# Shaping a nanobody against a DUF3783 protein

The target is a DUF3783 domain-containing protein from Bacillota, possibly a single domain of it: MMKKQILLYNIKNRKRAMDIRRVLMPLKIRIKTISPEEFAHPIGYLLGLDGYEASDAPADACFFEDEMMVMAGFTSYDIDQVIHGFHKRRIQGIPLKAVVTPHNQEWTSYKLYGDLKKEHEKMTK

The starting binder is a 118-residue nanobody: EVQLVESGGGLVQAGGSLRLSCAASGSTFIIISSRWYRQAPGKQRELVASINLNGITKYVDSVKGRFTISRDNAENTLYLQMNSLKPEDTAVYYCWDLTVNFIVFEYWGQGTQVTVSS

The predicted pose of the binder on its target:
Amino acid sequence: MMKKQILLYNIKNRKRAMDIRRVLMPLKIRIKTISPEEFAHPIGYLLGLDGYEASDAPADACFFEDEMMVMAGFTSYDIDQVIHGFHKRRIQGIPLKAVVTPHNQEWTSYKLYGDLKKEHEKMTK
Amino acid sequence: EVQLVESGGGLVQAGGSLRLSCAASGSTFIIISSRWYRQAPGKQRELVASINLNGITKYVDSVKGRFTISRDNAENTLYLQMNSLKPEDTAVYYCWDLTVNFIVFEYWGQGTQVTVSS
């Protein structure tokens, strides 16, 4: 039911942003670049899901600078193809990667980032 | 903590065989894809073989018919059977697992050396 989408966060270098889009373009999916002003909004809102509204929370209270990639509506095959694309084109991957779930689509990008960062650090110890 | 540990590498004469193993420990996440990569001295890392959670395999052309990737899900171990080895197969071989729950994570092994002498 959910459309295939990728939310990209904090890809600041122009060449890197273009390289990442080249990896993702063959998958024919919607790619959205999320700005810091939007970090306080629910993930469901950013994805255009019914029942979610923008947050009035001040954006500067929800700031983070690490790159993050959030995948919505992906199958296991789709996820594997994204990772394969990074490797094949020899583009450095985005370490913080997540899929949208029924639980976390209610979260803000800031909340998701916090949980994702914590779990990622635990996995790299 | 999840760790991938390769074993089974070594020195072998051309035409010989080796079986690489990659044991995963500590994982509670679903592995959706596994791969073997290799890196020869002075060259970039390249994909050798892959296997997905449905058991579908793919190989780079240079190893088709000679290498076989497989996975024992009960033992959580990935294998690469390498037959008819050639000097150009000389490289460090790395195993790789892709896991998903809400986090998408790539695990890499530390590598095992394969040296094929003529």

The site combines a helical face (target I79, D80, I83, H84 and H87), a strand (K97 to V99) and a second helical stretch (L112 to M123). The nanobody meets it with CDR1, CDR3 and some framework residues. Numbering is sequential along each chain rather than an antibody scheme.

All structures and binding effects described here are computed, not measured. Each round makes substitutions in the reference, the best binder so far.

## Round 1

Q: CDR1's R35 forms a salt bridge with target D80, hydrogen-bonds to its backbone and to H87, and lies against H84. CDR3's L98 touches target I79, D80 and I83. How does R35K/L98I fare?

A: Predicted binding is much weaker, with no reliable pose. Lysine keeps the charge but offers fewer hydrogen bonds, and isoleucine branches closer to the backbone. Either could spoil the fit.

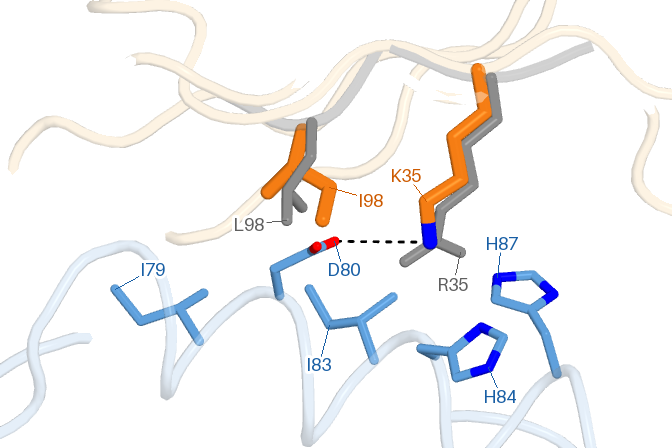
R35K/L98I near target I79, D80, I83, H84 and H87, with old side chains gray, new ones orange and target residues blue. Here and below, any dashes link polar atoms that lie close in one sampled model; a bond that most other predictions lack is treated as absent in the text.

## Round 2

Q: Binder S33 hydrogen-bonds to target D80, L98 rests on the helical face, F105 meets target H120, M123 and T124, and Y107 grazes M123. What follows from S33N/L98Y/F105S/Y107P?

A: The variant underperforms badly in silico and cannot be placed with confidence. Tyrosine may crowd position 98 and proline may distort CDR3, but the effects cannot be separated.

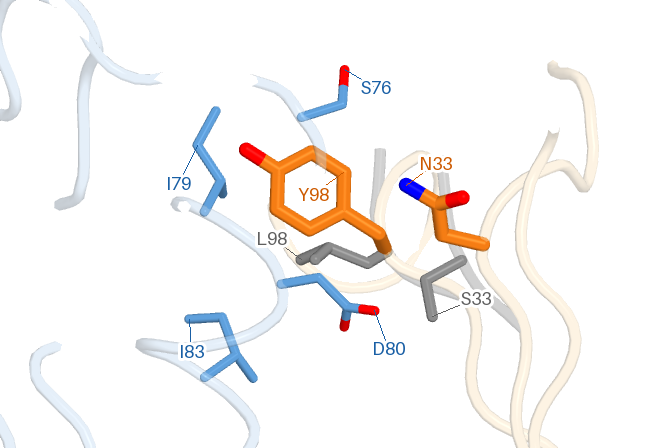
S33N and L98Y, overlaid on the reference pose, near target S76, I79, D80 and I83.

## Round 3

Q: Binder R35 pairs with target D80, while V100 in CDR3 contacts target I79 and V99. What does R35L/V100Y do?

A: The modelled interaction gets far weaker, and no convincing complex emerges. Leucine cannot form the salt bridge, and tyrosine may be too large for valine's space.

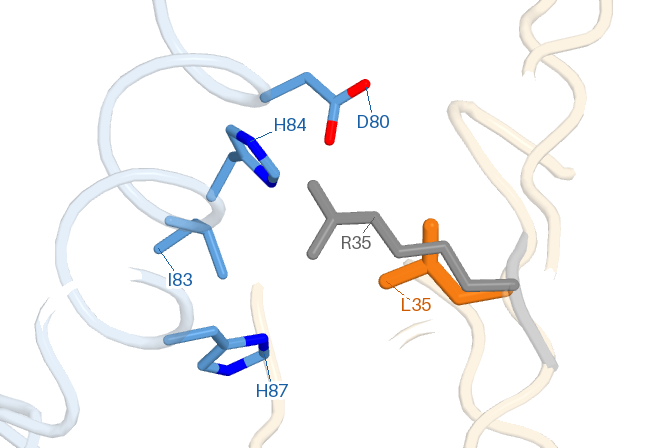
R35L, overlaid on the reference pose, near target D80, I83, H84 and H87.

## Round 4

Q: Binder L98 sits against target I79, D80 and I83. What happens with L98F alone?

A: Predicted binding is far weaker, without a trustworthy pose. Phenylalanine is also hydrophobic, so the likely problem is shape: a broad, rigid ring in a space that fits leucine.

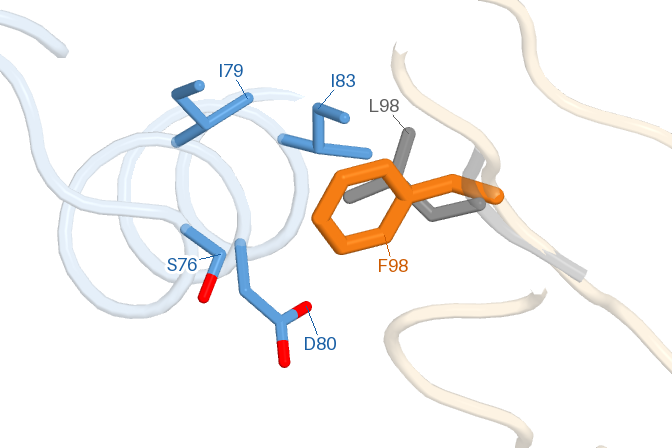
L98F near target S76, I79, D80 and I83.

## Round 5

Q: Binder S33 touches target D80 and hydrogen-bonds to it. How does S33M compare?

A: It outperforms the reference in silico and replaces it. M33 lies against D80 without the hydrogen bond. Binder R35 also loses its bond to the D80 backbone, and L98 its contact with target I79. The contacts do not explain the gain, though serine's hydrogen bond appears dispensable.

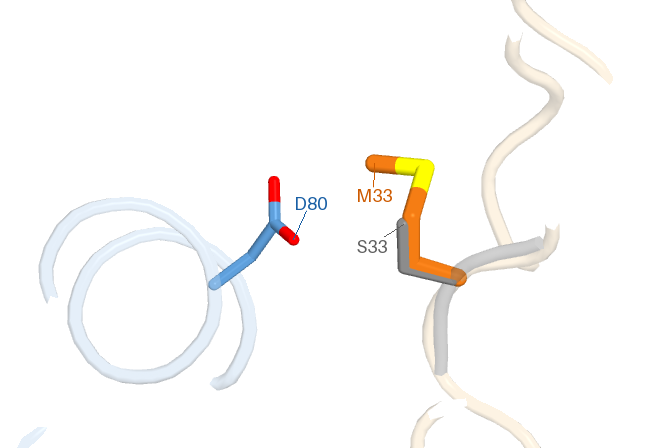
S33M beside target D80.

## Round 6

Q: Binder I32 touches target S76 and I79, R35 pairs with D80, and Y107 brushes M123. Binder F102 bonds backbone to backbone with target V99 and contacts L112, D115, L116 and E119. What comes of I32K/R35Y/F102W/Y107H?

A: The modelled interaction weakens sharply, leaving no dependable pose. Losing the salt bridge, putting a charge beside target I79 and enlarging the ring at 102 are all plausible causes.

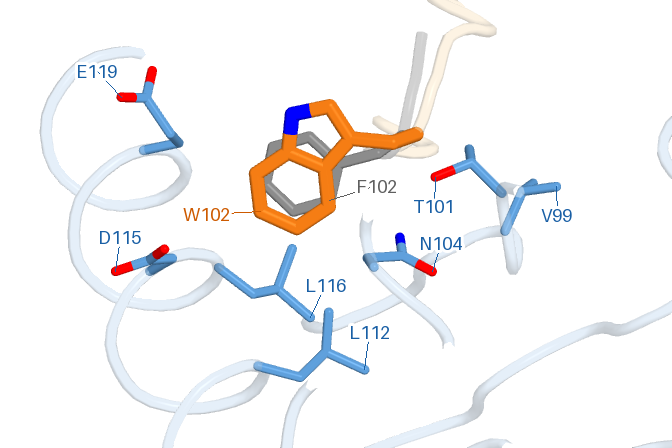
F102W near target V99, L112, D115, L116 and E119.

## Round 7

Q: Binder F29 touches target M123, and L98 touches D80 and I83. Binder I103 lies along target L116, E119, H120 and M123, with F105 against H120, M123 and T124. Where does F29L/L98V/I103S/F105W land?

A: It underperforms by a wide margin in silico. S103 and W105 each hydrogen-bond to target E119, and W105 also touches L96, H120 and M123. However, L29 has no stable contact, V98 keeps only I83, and S103 gives up isoleucine's packing. The new bonds apparently cannot offset those losses.

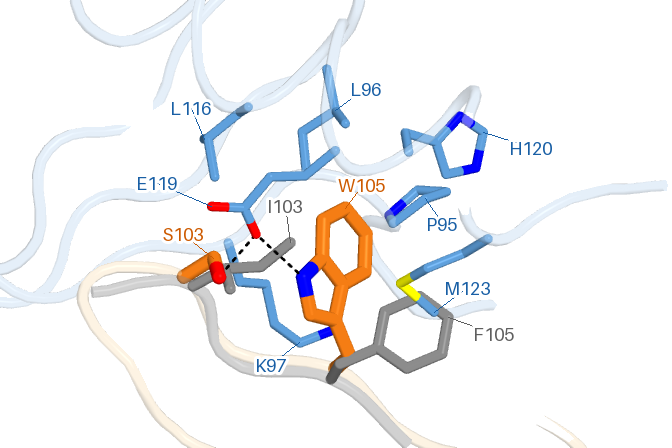
I103S and F105W near target L96, L116, E119, H120 and M123.

## Round 8

Q: Binder I103 and F105 both lie on the target's second helical stretch, sharing H120 and M123. What is the effect of I103R/F105N?

A: Predicted binding is stronger, and this becomes the reference. R103 forms a salt bridge with target D115 while lying against L116 and E119; N105 keeps only M123. Binder F102 trades target L116 and E119 for W107, and binder Y107 settles against M123 as F29 leaves it. A positive charge plausibly suits this acidic patch, although the two substitutions share the credit.

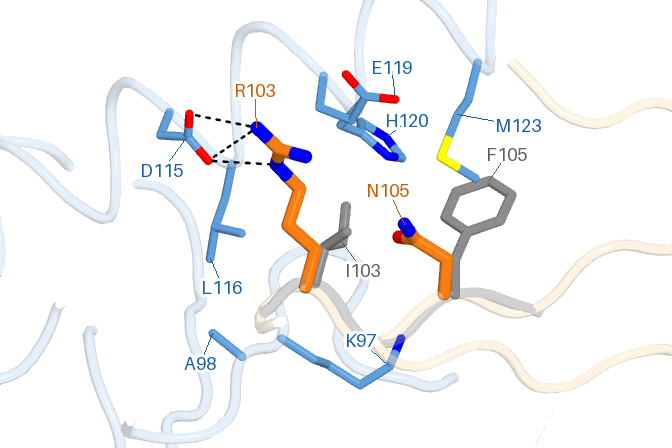
I103R/F105N near target D115, L116, E119, H120 and M123.

## Round 9

Q: Binder R103 pairs with target D115 and touches L116 and E119. What does R103K change?

A: The modelled interaction gets weaker. K103 still touches L116 and E119, but its salt bridge moves to E119. Binder F102 loses target D115, and N105 loses M123. Charge alone seems insufficient: arginine's longer reach and broad tip probably suit D115 better.

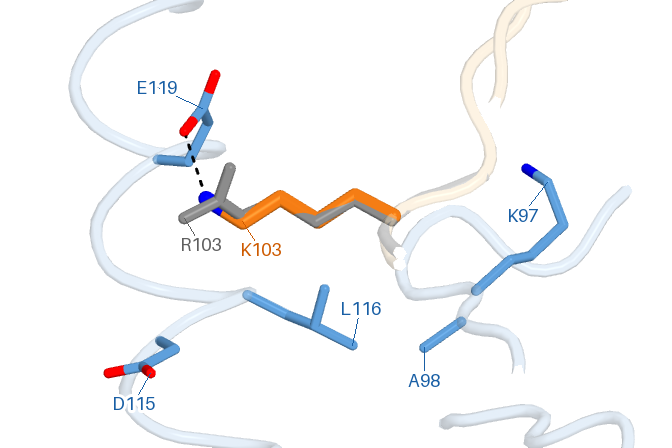
R103K near target D115, L116 and E119.

## Round 10

Q: Binder R35 pairs with target D80, L53 in CDR2 grazes S76, and N105 touches M123. Binder V104 nestles among target M71, I79, K97 and A98, bonding backbone to backbone with K97. How does R35L/L53R/V104I/N105S perform?

A: Predicted binding is much weaker, and the pose is uncertain. The D80 salt bridge is again impossible, and isoleucine may overfill the space at 104, though neither change is tested alone.

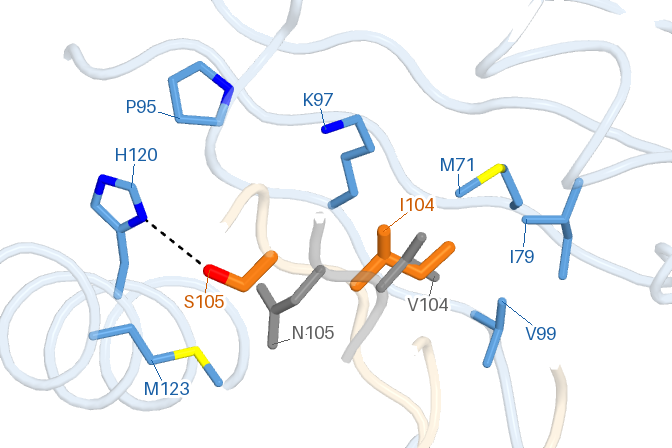
V104I and N105S near target M71, I79, K97, H120 and M123.

## Round 11

Q: Binder M33 touches target D80, L53 skims S76, and T99 has no stable contact. Binder F102 bonds to the target V99 backbone and touches W107, L112 and D115. What about M33A/L53E/T99V/F102Y?

A: Predicted binding is about the same, so the reference stays. E53 hydrogen-bonds to target S76, and Y102 keeps phenylalanine's contacts while adding a hydrogen bond to D115. A33 still touches D80, binder V99 stays clear, and L98 regains target I79. The extra bonds may merely replace ones made with water, or gains and losses may cancel.

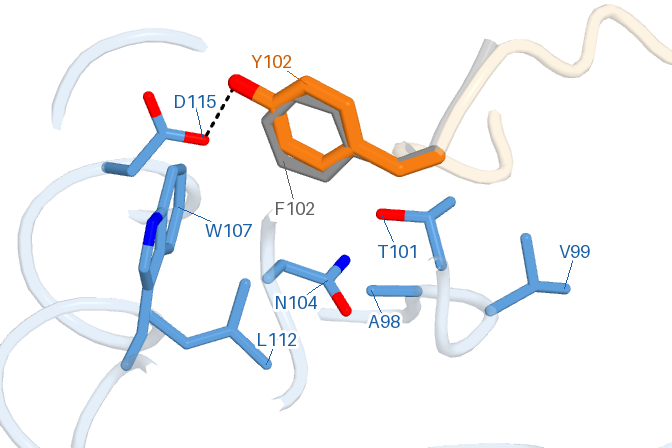
F102Y near target V99, W107, L112 and D115.

## Round 12

Q: Binder I31 has no lasting contact, while M33, L53 and F102 meet the target as before. How does I31T/M33P/L53E/F102Y turn out?

A: It falls far short of the reference in silico. Y102 again bonds to target D115 and P33 touches D80, but E53 only grazes S76, T31 stays clear, and binder L98 loses D80. Since L53E and F102Y also appear in round 11, proline is a reasonable suspect, perhaps distorting the backbone near R35.

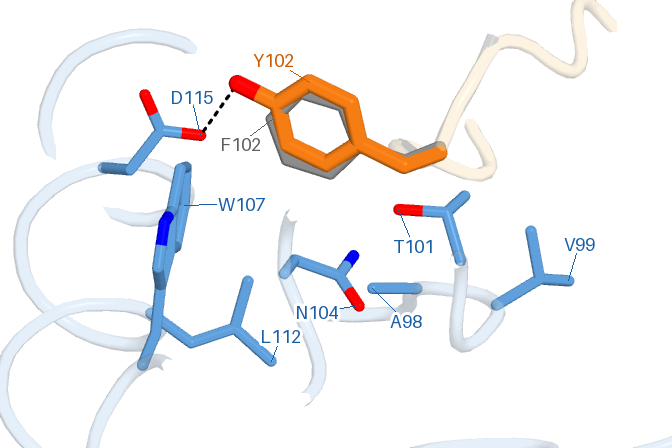
F102Y beside target V99, W107, L112 and D115.

## Round 13

Q: Binder N101 brushes target V99, F102 and V104 bond to the target strand, and N105 touches M123. What results from N101G/F102I/V104G/N105Y?

A: The modelled interaction gets much weaker, with no credible pose. Two glycines may loosen CDR3 where it pairs with the strand, and both the ring at 102 and the side chain at 104 are gone.

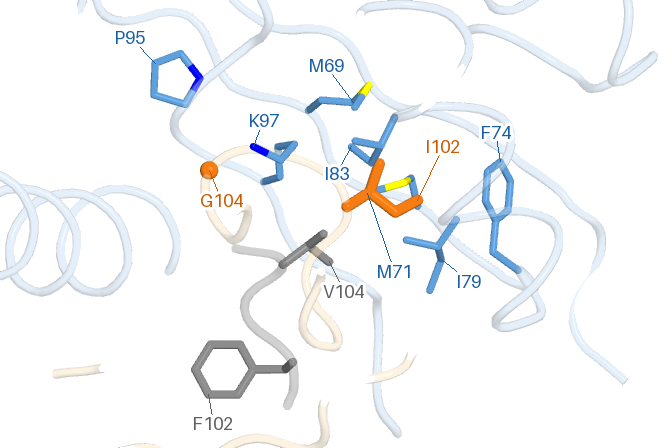
F102I and V104G, overlaid on the reference pose, near target M71, I79 and K97.

## Round 14

Q: Binder F29 and I31 in CDR1, K58 in CDR2 and T99 in CDR3 have no steady hold on the target. What does F29G/I31T/K58D/T99V do?

A: Predicted binding is stronger, and all four substitutions pass into the reference. None of the new residues makes a stable contact either, so the contacts offer no explanation. An indirect effect on loop shape or overall charge is possible.

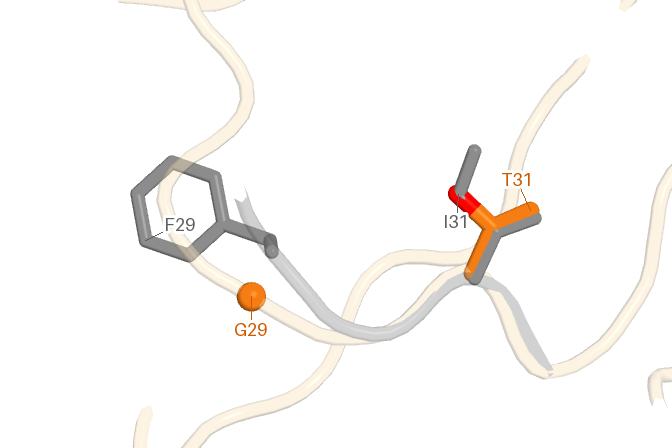
F29G and I31T, with no target residue close enough to be drawn.

## Round 15

Q: Binder I32 touches target S76 and I79, L98 touches D80 and I83, and R35 and R103 pair with D80 and D115, respectively. How does I32V/R35P/L98P/R103N fare?

A: It underperforms heavily in silico and finds no reliable pose. Both arginines are removed, and two prolines may disrupt the binder's backbone, leaving several possible causes.

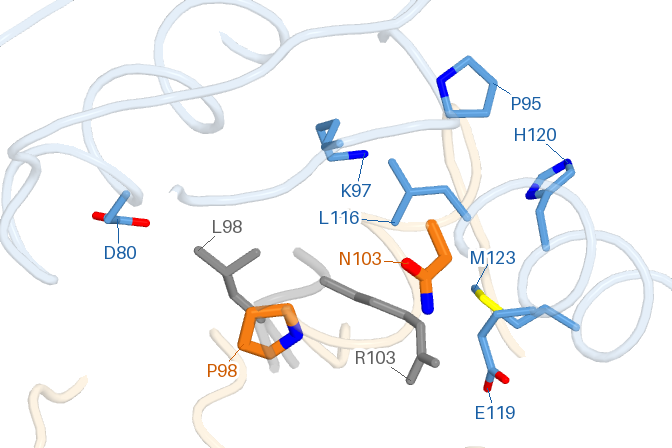
L98P and R103N, overlaid on the reference pose, near target D80, L116 and E119.

## Round 16

Q: Binder V100 touches target I79, and V104 sits among M71, I79, K97 and A98. What happens with V100A/V104Q?

A: Predicted binding is far weaker, with no dependable complex. Alanine probably covers less of I79, while glutamine brings a longer, polar side chain into a largely hydrophobic space.

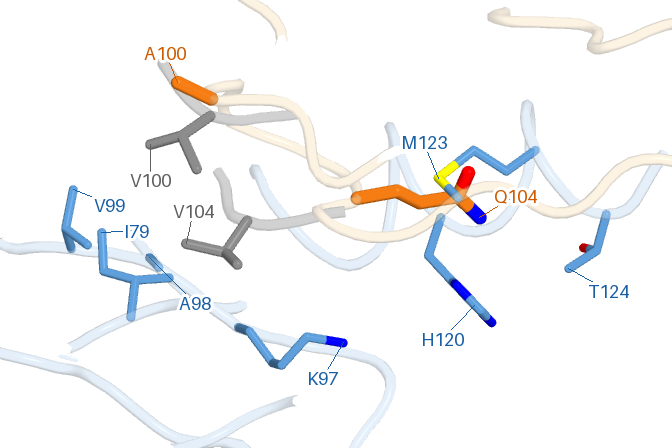
V100A/V104Q, overlaid on the reference pose, near target I79, K97, A98 and V99.

## What this target wants

The best design comes from round 14 and carries F29G/I31T/S33M/K58D/T99V/I103R/F105N. Its modelled interface is confident, and its predicted binding is much stronger than the starting nanobody's.

Its sequence is: EVQLVESGGGLVQAGGSLRLSCAASGSTGITIMSRWYRQAPGKQRELVASINLNGITDYVDSVKGRFTISRDNAENTLYLQMNSLKPEDTAVYYCWDLVVNFRVNEYWGQGTQVTVSS

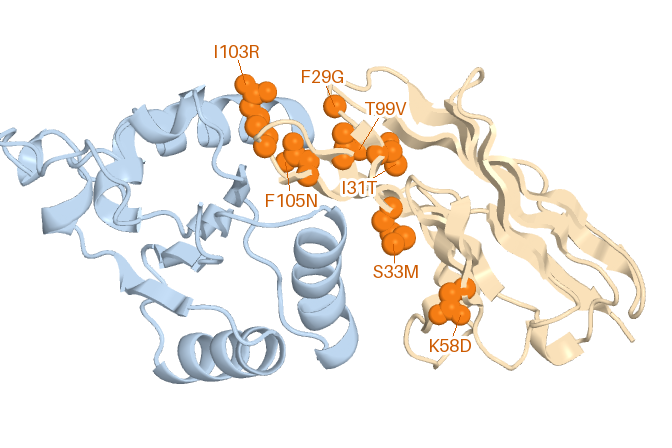
The final complex, with the target pale blue, the binder pale orange and side chains that differ from the start as orange spheres.

The predictions favor two binder arginines: R35 facing target D80, and R103 facing D115, where lysine does worse. Every variant lacking R35 fares poorly, though each carries other substitutions too.

Between them, the models favor modest aliphatic side chains: binder I32 and V100 on target I79, L98 on I83, and V104 between M71 and I79. Binder F102 and V104 pair with the target strand through their backbones, and position 102 appears to accept phenylalanine or tyrosine. Methionine outperforms serine at 33 in silico, and 105 need not be aromatic when R103 is present.

Binder Y37, W96 and E106 meet target H87, E106 also pairs with K97, and Q44 and R45 bond to R90. These positions are never varied, so their preferences are unknown.

The predictions argue against a ring at 98 and, less directly, against prolines at the interface or resizing the valines at 100 and 104. Extra hydrogen bonds do not guarantee stronger predicted binding, and positions away from the interface can still matter.